# Fitting a nanobody to the surface of DsrE

The sulfur reduction protein DsrE offers a chemically mixed surface, where nonpolar side chains lie among charged groups and exposed backbone. Covering nonpolar atoms is generally favorable, but every polar group taken out of water needs a new partner. A binder, here a nanobody, has to balance these demands.

The target sequence is: MSDSKIAVVIYEPIGSDASRVYRGLKTALEFKQAGDNVVVVFDGSGVESLAAISDPSHKMNPLAVALQDNILGACGFCVTSHQVSDPIATGGWPLLTDNKGEASIRNLVVDGYQILNF

The starting nanobody is: QLQLVESGGGLVQAGGSLRLSCTASGSIYSMGWFRQGPGKEREFVAYIYLIDDRKYYADSVKGRFTISRDNAKNTLYLQMNSLKSEDTAVYYCAAVVRVGGSYRRVWGKGTRVTVSS

Predicted starting complex, target first:
Amino acid sequence: MSDSKIAVVIYEPIGSDASRVYRGLKTALEFKQAGDNVVVVFDGSGVESLAAISDPSHKMNPLAVALQDNILGACGFCVTSHQVSDPIATGGWPLLTDNKGEASIRNLVVDGYQILNF
Amino acid sequence: QLQLVESGGGLVQAGGSLRLSCTASGSIYSMGWFRQGPGKEREFVAYIYLIDDRKYYADSVKGRFTISRDNAKNTLYLQMNSLKSEDTAVYYCAAVVRVGGSYRRVWGKGTRVTVSS
């Protein structure tokens, strides 16, 4: 049995076609349901996607709820620069600031996570 | 072992006050309060970002609840005033901590608050 450590990093902003964000979240859910150690990180423009799906009326909000314990958070600098601080905070999502105010993808790799980018 | 320990819950009459505490061991990067009422999903209550002390509240608690932190003690507080029956819930402390070189989101076991009319 594999004891995989997976980090799903979502860079894709949510637009009219949200397929890449959806595939990222569904992939994370597949690993979660298999019992794997999976975390989800929203980085770059992907912080806009977390902001959008945090709204309970959003069609993908159920995926955010299903993954609420796996979503590690969003890049702190990116949340500010993309002007989504309020919806991220209202969703109760942490900010990742380990790389001088930004999320540290390197720390995930050093800790043994395989990185899947979306 | 990293732990979040909540305290301060109890039974209180509507209009009353309670103060919740959450003490953490280890390195903490952000902290917040969540709650789960009967038959409801866990919901955000208040959050504090430790880098700049920015505070955020759910609309349902603004003006009544205050989040604060004692930096020296790794302790998070939630002052709850003007309590309503709708505030009845198990209240959870949540934090992002660093374990094995990575951030992880951890939850406390919860403290029950019951607001009677």

All structures and outcomes here are computed predictions, with no assay behind them. Numbering runs sequentially along each chain and follows no antibody scheme. Each round mutates the parent, the best design so far, and only an improvement is carried forward. The starting nanobody cannot be placed on DsrE with confidence.

## The long CDR3 loop

What is the consequence of making S102→G and Y103→N together in CDR3, the nanobody's third binding loop? Predicted binding is reduced. Glycine loosens the backbone and asparagine replaces an aromatic ring with a small amide, so either could carry a cost. Neither design has a reliable pose, which leaves no contacts to compare.

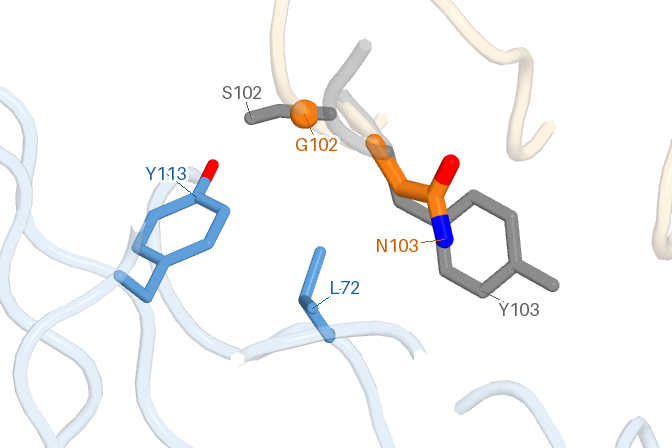
Binder mutations S102→G and Y103→N near target L72 and Y113, with the parent laid onto the new pose, old side chains in gray, new ones in orange and target residues in blue. Here and below, any dashes link polar atoms that lie close in one sampled model; the description keeps to bonds found in a majority of the models.

Is the binder weaker or stronger with R105→E, farther along the loop? Weaker, by prediction. The mutation turns a positive charge negative, which might suit this target poorly, but both placements are too uncertain to show why.

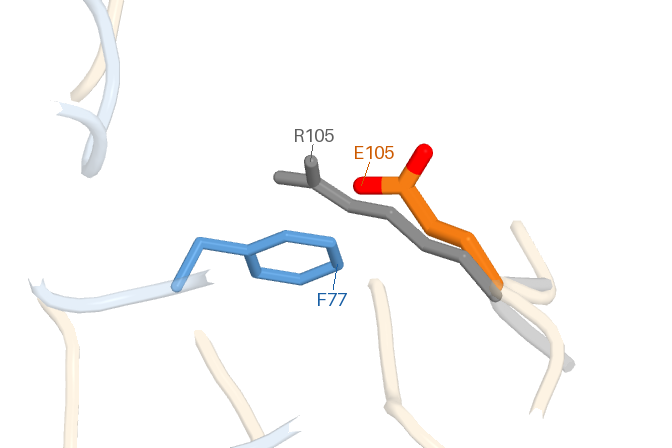
Binder R105→E near target F77, with the parent laid onto the new pose.

What happens to binding when the neighboring arginine changes, as R104→Q? It is predicted to stay about level. Glutamine is polar but uncharged, so this charge seems to matter little at this stage, although neither pose can be trusted.

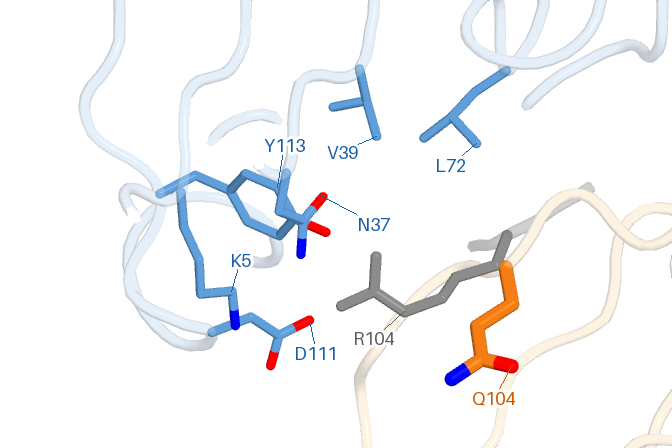
Binder R104→Q with target K5, N37, V39, L72, D111 and Y113.

Does binding survive G100→S, in the middle of CDR3? Yes, it is expected to remain much the same. Serine adds a small hydroxyl side chain that finds no consistent partner on DsrE. The starting design is still the parent.

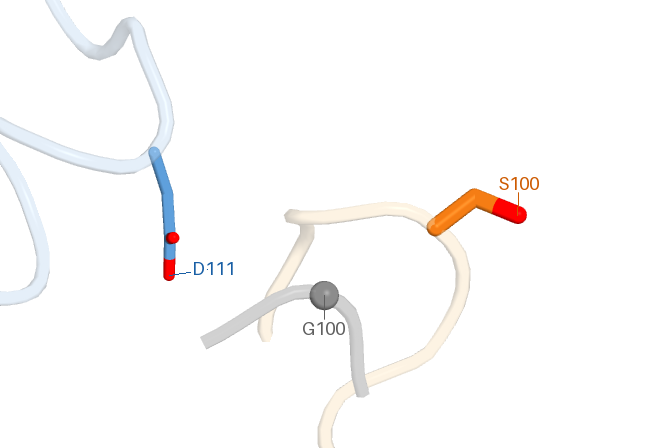
Binder G100→S with target D111.

## The framework face and its neighboring loops

What follows from Y47→L, in the framework just before the second loop, CDR2? Predicted binding is enhanced, and this variant becomes the parent. Where the tyrosine design had no dependable placement, the leucine now lightly brushes target A89, G92 and W93, at the end of a helix and the loop beyond it. With so light a touch, the benefit may come mostly from removing bulk and letting the surrounding face settle.

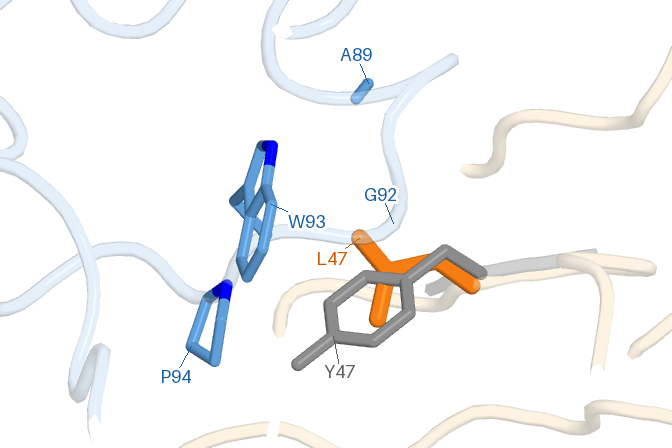
Binder Y47→L with target A89, G92, W93 and P94.

Is the binder weaker or stronger with Y56→L, just past CDR2, and R105→Y in CDR3? Far weaker, in the prediction. In the parent, Y56 rests against target A89, while R105 hydrogen-bonds to the backbone of target G92 and lies against target P94. The variant loses its well-defined pose. Leucine offers less reach than tyrosine, and tyrosine lacks arginine's flexible array of hydrogen-bond donors, so either mutation could be responsible.

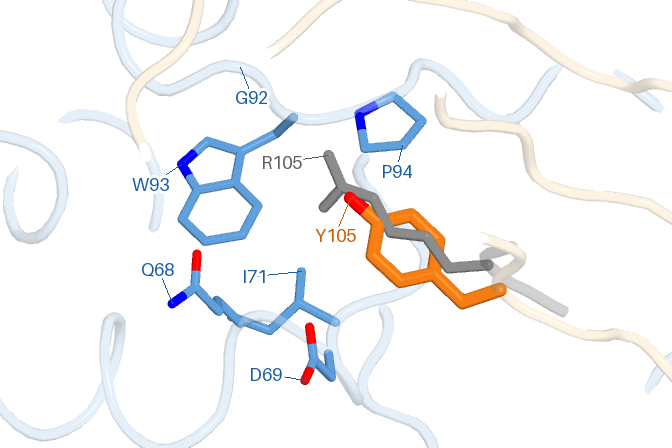
Binder R105→Y with target Q68, D69, I71, G92, W93 and P94.

What happens when CDR2 carries I51→M? Modelled binding stays roughly level, so the parent is kept. Isoleucine packs against target T97, whereas the more flexible methionine only grazes it. Elsewhere, binder Y103 gains a hydrogen bond to target D111 and packing with target Y113, which may offset the looser contact.

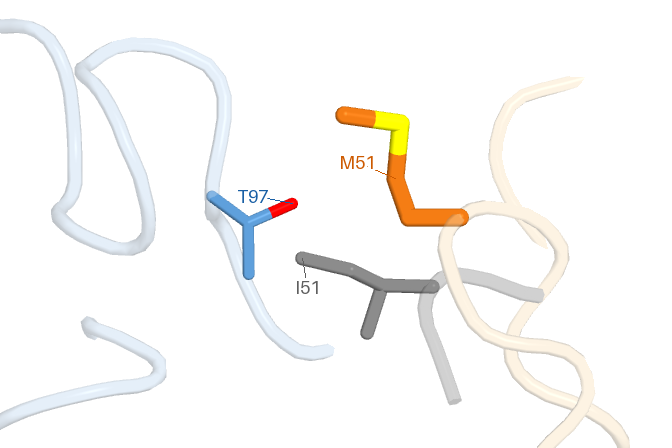
Binder I51→M with target T97.

Does binding come through Y56→F and Y103→K intact? No, it is predicted to weaken, and the pose becomes uncertain. Phenylalanine keeps the ring that met target A89 and drops only the hydroxyl. Lysine is the larger chemical change, since binder Y103 lay against target L72 and L108 and hydrogen-bonded to target D98. A charge beside those leucines is a plausible cost, but the pair does not isolate it.

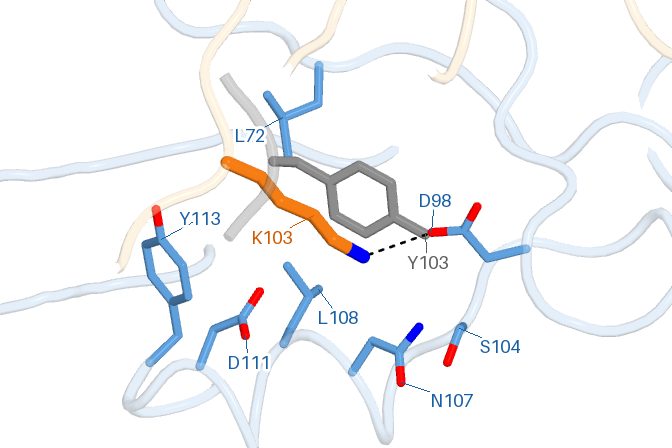
Binder Y103→K with target L72, D98, S104, N107, L108, D111 and Y113.

What does R98→K, early in CDR3, mean for binding? Computed binding is essentially unaltered, and the parent keeps its arginine. Lysine preserves the salt bridge with target D111, and binder Y56 picks up a contact with target D86. In this setting, either positive side chain appears to serve.

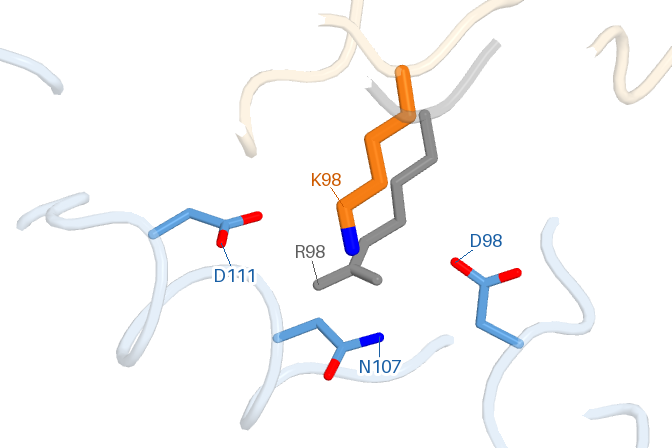
Binder R98→K with target D98, N107 and D111.

Is binding weaker or stronger with Y49→R, at the start of CDR2? It is expected to be weaker. The tyrosine hydrogen-bonds to the backbone of target W93 and lies along target P94 and L95, and with arginine the complex can no longer be placed reliably. Arginine can donate hydrogen bonds too, but it probably makes a poor substitute for a neutral ring on this largely nonpolar stretch.

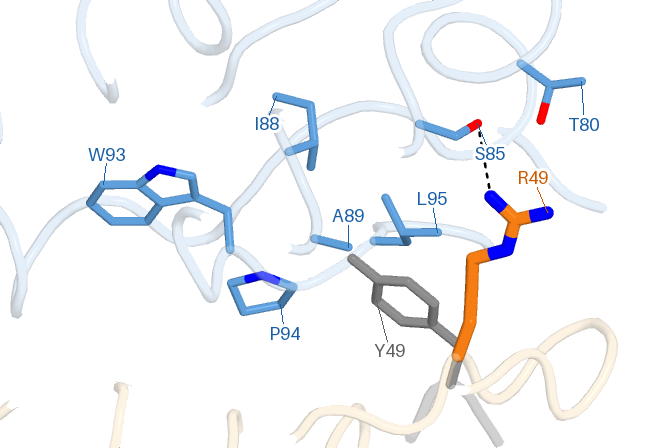
Binder Y49→R with target T80, S85, I88, A89, W93, P94 and L95.

## Across CDR2 and CDR3

What happens when the binder carries K55→A, at the end of CDR2, together with G101→F in CDR3? Predicted binding improves greatly, and both mutations pass into the new parent. Binder position 55 has no lasting contact with DsrE before or after. At binder position 101, glycine only skimmed target D111, whereas phenylalanine packs against it and forms a backbone hydrogen bond with target K5.

The rest of the loop adjusts too. Binder Y103 gains a hydrogen bond to target D111 and packing with target Y113, while binder R105 trades its contact with target P94 for a hydrogen bond to the backbone of target Q68. Replacing a flexible glycine may steady the loop, though a contribution from K55→A cannot be excluded.

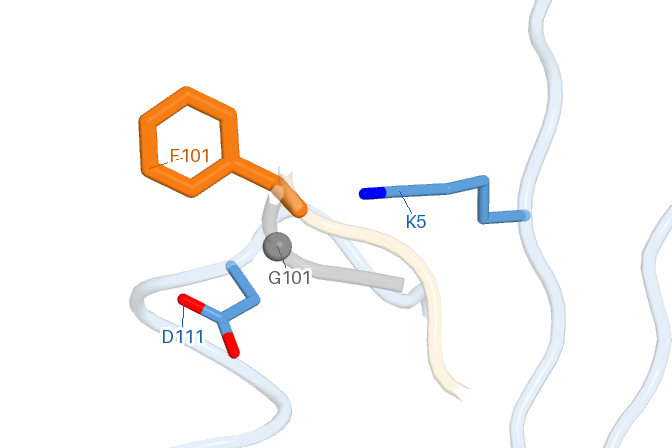
Binder G101→F with target K5 and D111, the parent being laid onto the new pose.

Does binding withstand Y49→D combined with R105→K? No, it weakens sharply in the prediction, and no trustworthy pose remains. Binder Y49 covered target A89, P94 and L95 and bonded to the backbone of target W93, a job for which aspartate seems too short and too polar. Binder R105 bonded to the backbone of target Q68 and G92, and lysine keeps the charge without the broad guanidinium group that can span such sites. How the loss divides between the mutations is unknown.

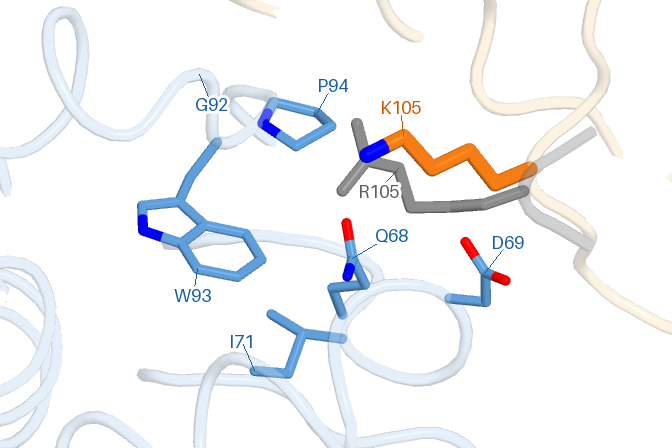
Binder R105→K with target Q68, D69, I71, G92, W93 and P94.

What is the effect of I51→Y in CDR2? Modelled binding is enhanced, and the tyrosine is carried forward. It keeps the contact that isoleucine made with target T97 and also reaches the target's G101. Since methionine brought no gain here, a broad, rigid ring may be what suits this target loop.

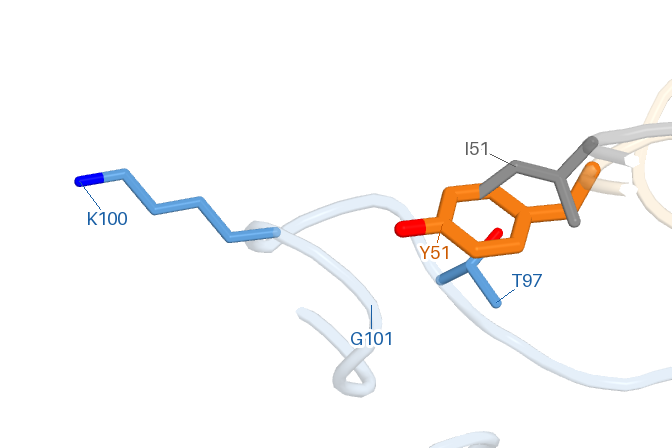
Binder I51→Y with target T97, K100 and G101.

## The patches around target P94 and D111

Is the current parent weaker or stronger with L47→Y, which restores the original framework residue? Far weaker, as computed. Leucine sat against target A89, but tyrosine lies on target P94 instead. Binder Y49 loses its packing with target A89 and P94, along with its hydrogen bond to the backbone of target W93. New contacts from binder Y51 to target K100 and from binder Y56 to target S85 evidently do not compensate. The larger ring probably displaces Y49, which fits the earlier gain from leucine.

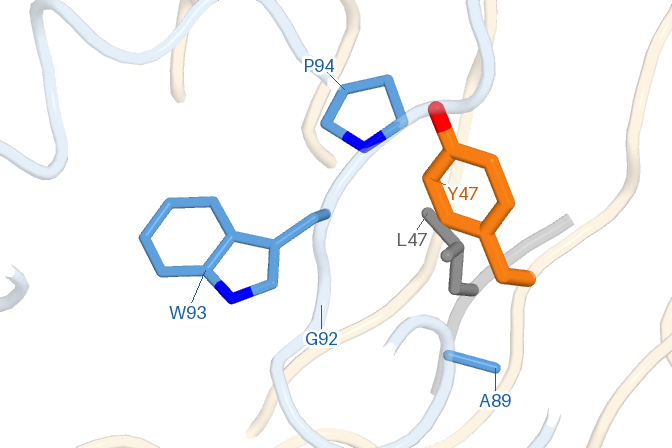
Binder L47→Y with target A89, G92, W93 and P94.

What happens when L47→Y comes with R98→K? Predicted binding deteriorates greatly. The side chain at binder position 47 moves from target A89 to target W93 and P94, and binder F44 loses touch with target G92. Lysine, in place of arginine's salt bridge with target D111, merely grazes target N107. Binder Y103 switches its hydrogen bond from target D111 to D98, and binder R105 gains packing with target W93. L47→Y alone causes a large loss, so it could account for this one, and any added cost of the previously tolerated lysine is unclear.

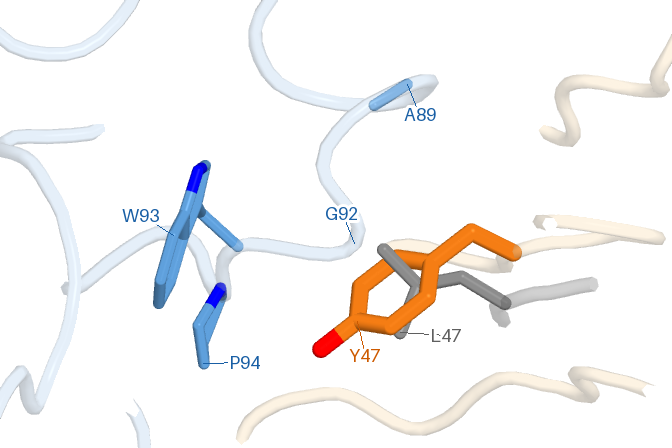
Binder L47→Y in the paired variant, with target A89, G92, W93 and P94.

Does binding survive Y103→W in CDR3 intact? No, it is expected to weaken. Tryptophan keeps tyrosine's packing with target L72, L108 and Y113, its hydrogen bond to target D111 and its backbone hydrogen bond with target Y113. The differences lie elsewhere. Binder Y29 loses its packing with target L96 and its hydrogen bond to target D98, and binder L47 leaves target A89. Meanwhile binder Y51, V96 and R105 gain contacts with target K100, L72 and W93, respectively. The bigger ring seems to fit locally at the price of shifting the rest of the interface.

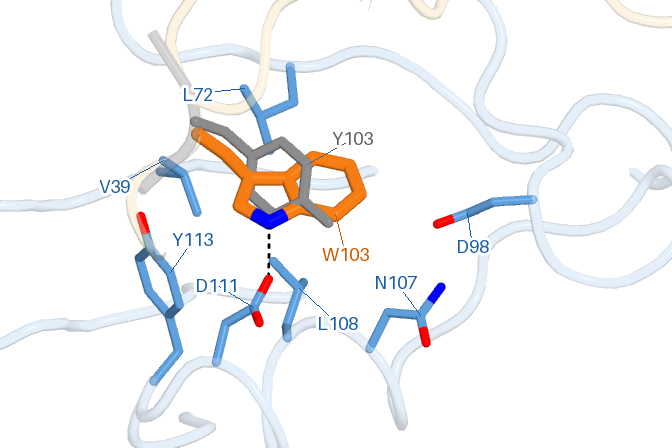
Binder Y103→W with target V39, L72, D98, N107, L108, D111 and Y113.

## The whole interface

The best design carries Y47→L, I51→Y, K55→A and G101→F. It has a confidently modelled interface and is predicted to bind far better than the starting nanobody.

Its sequence is: QLQLVESGGGLVQAGGSLRLSCTASGSIYSMGWFRQGPGKEREFVALIYLYDDRAYYADSVKGRFTISRDNAKNTLYLQMNSLKSEDTAVYYCAAVVRVGFSYRRVWGKGTRVTVSS

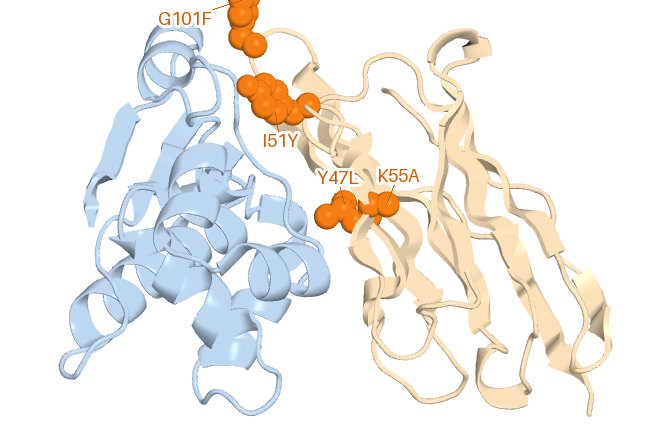
The whole final complex, with DsrE in pale blue, the nanobody in pale orange and the side chains that differ from the start as orange spheres.

What, then, does DsrE want from a binder? Along target A89 to L95, the predictions favor nonpolar cover combined with hydrogen bonds to the backbone. Binder F34, F44, Y56 and V96 supply cover, alongside a compact leucine at 47. Tyrosine at 49 and arginine at 105 both pack against this stretch and bond to its backbone. Just beyond it, binder Y29 hydrogen-bonds to target D98, and a tyrosine at 51 spans target T97 and G101.

Around target D111, the predictions favor a positive side chain at binder position 98 and a tyrosine at 103, which can lie against leucines while making a hydrogen bond. They also favor phenylalanine at binder position 101, though it was tested only together with alanine at 55.

The predictions argue against tyrosine at binder position 47, tryptophan at 103, a charged residue at 49 and a negative charge at 105. Other replacements of binder Y56, Y103 and R105 also fare poorly, but only paired mutations speak to them. Above all, they favor side chains that add contact while leaving the rest of the binder seated.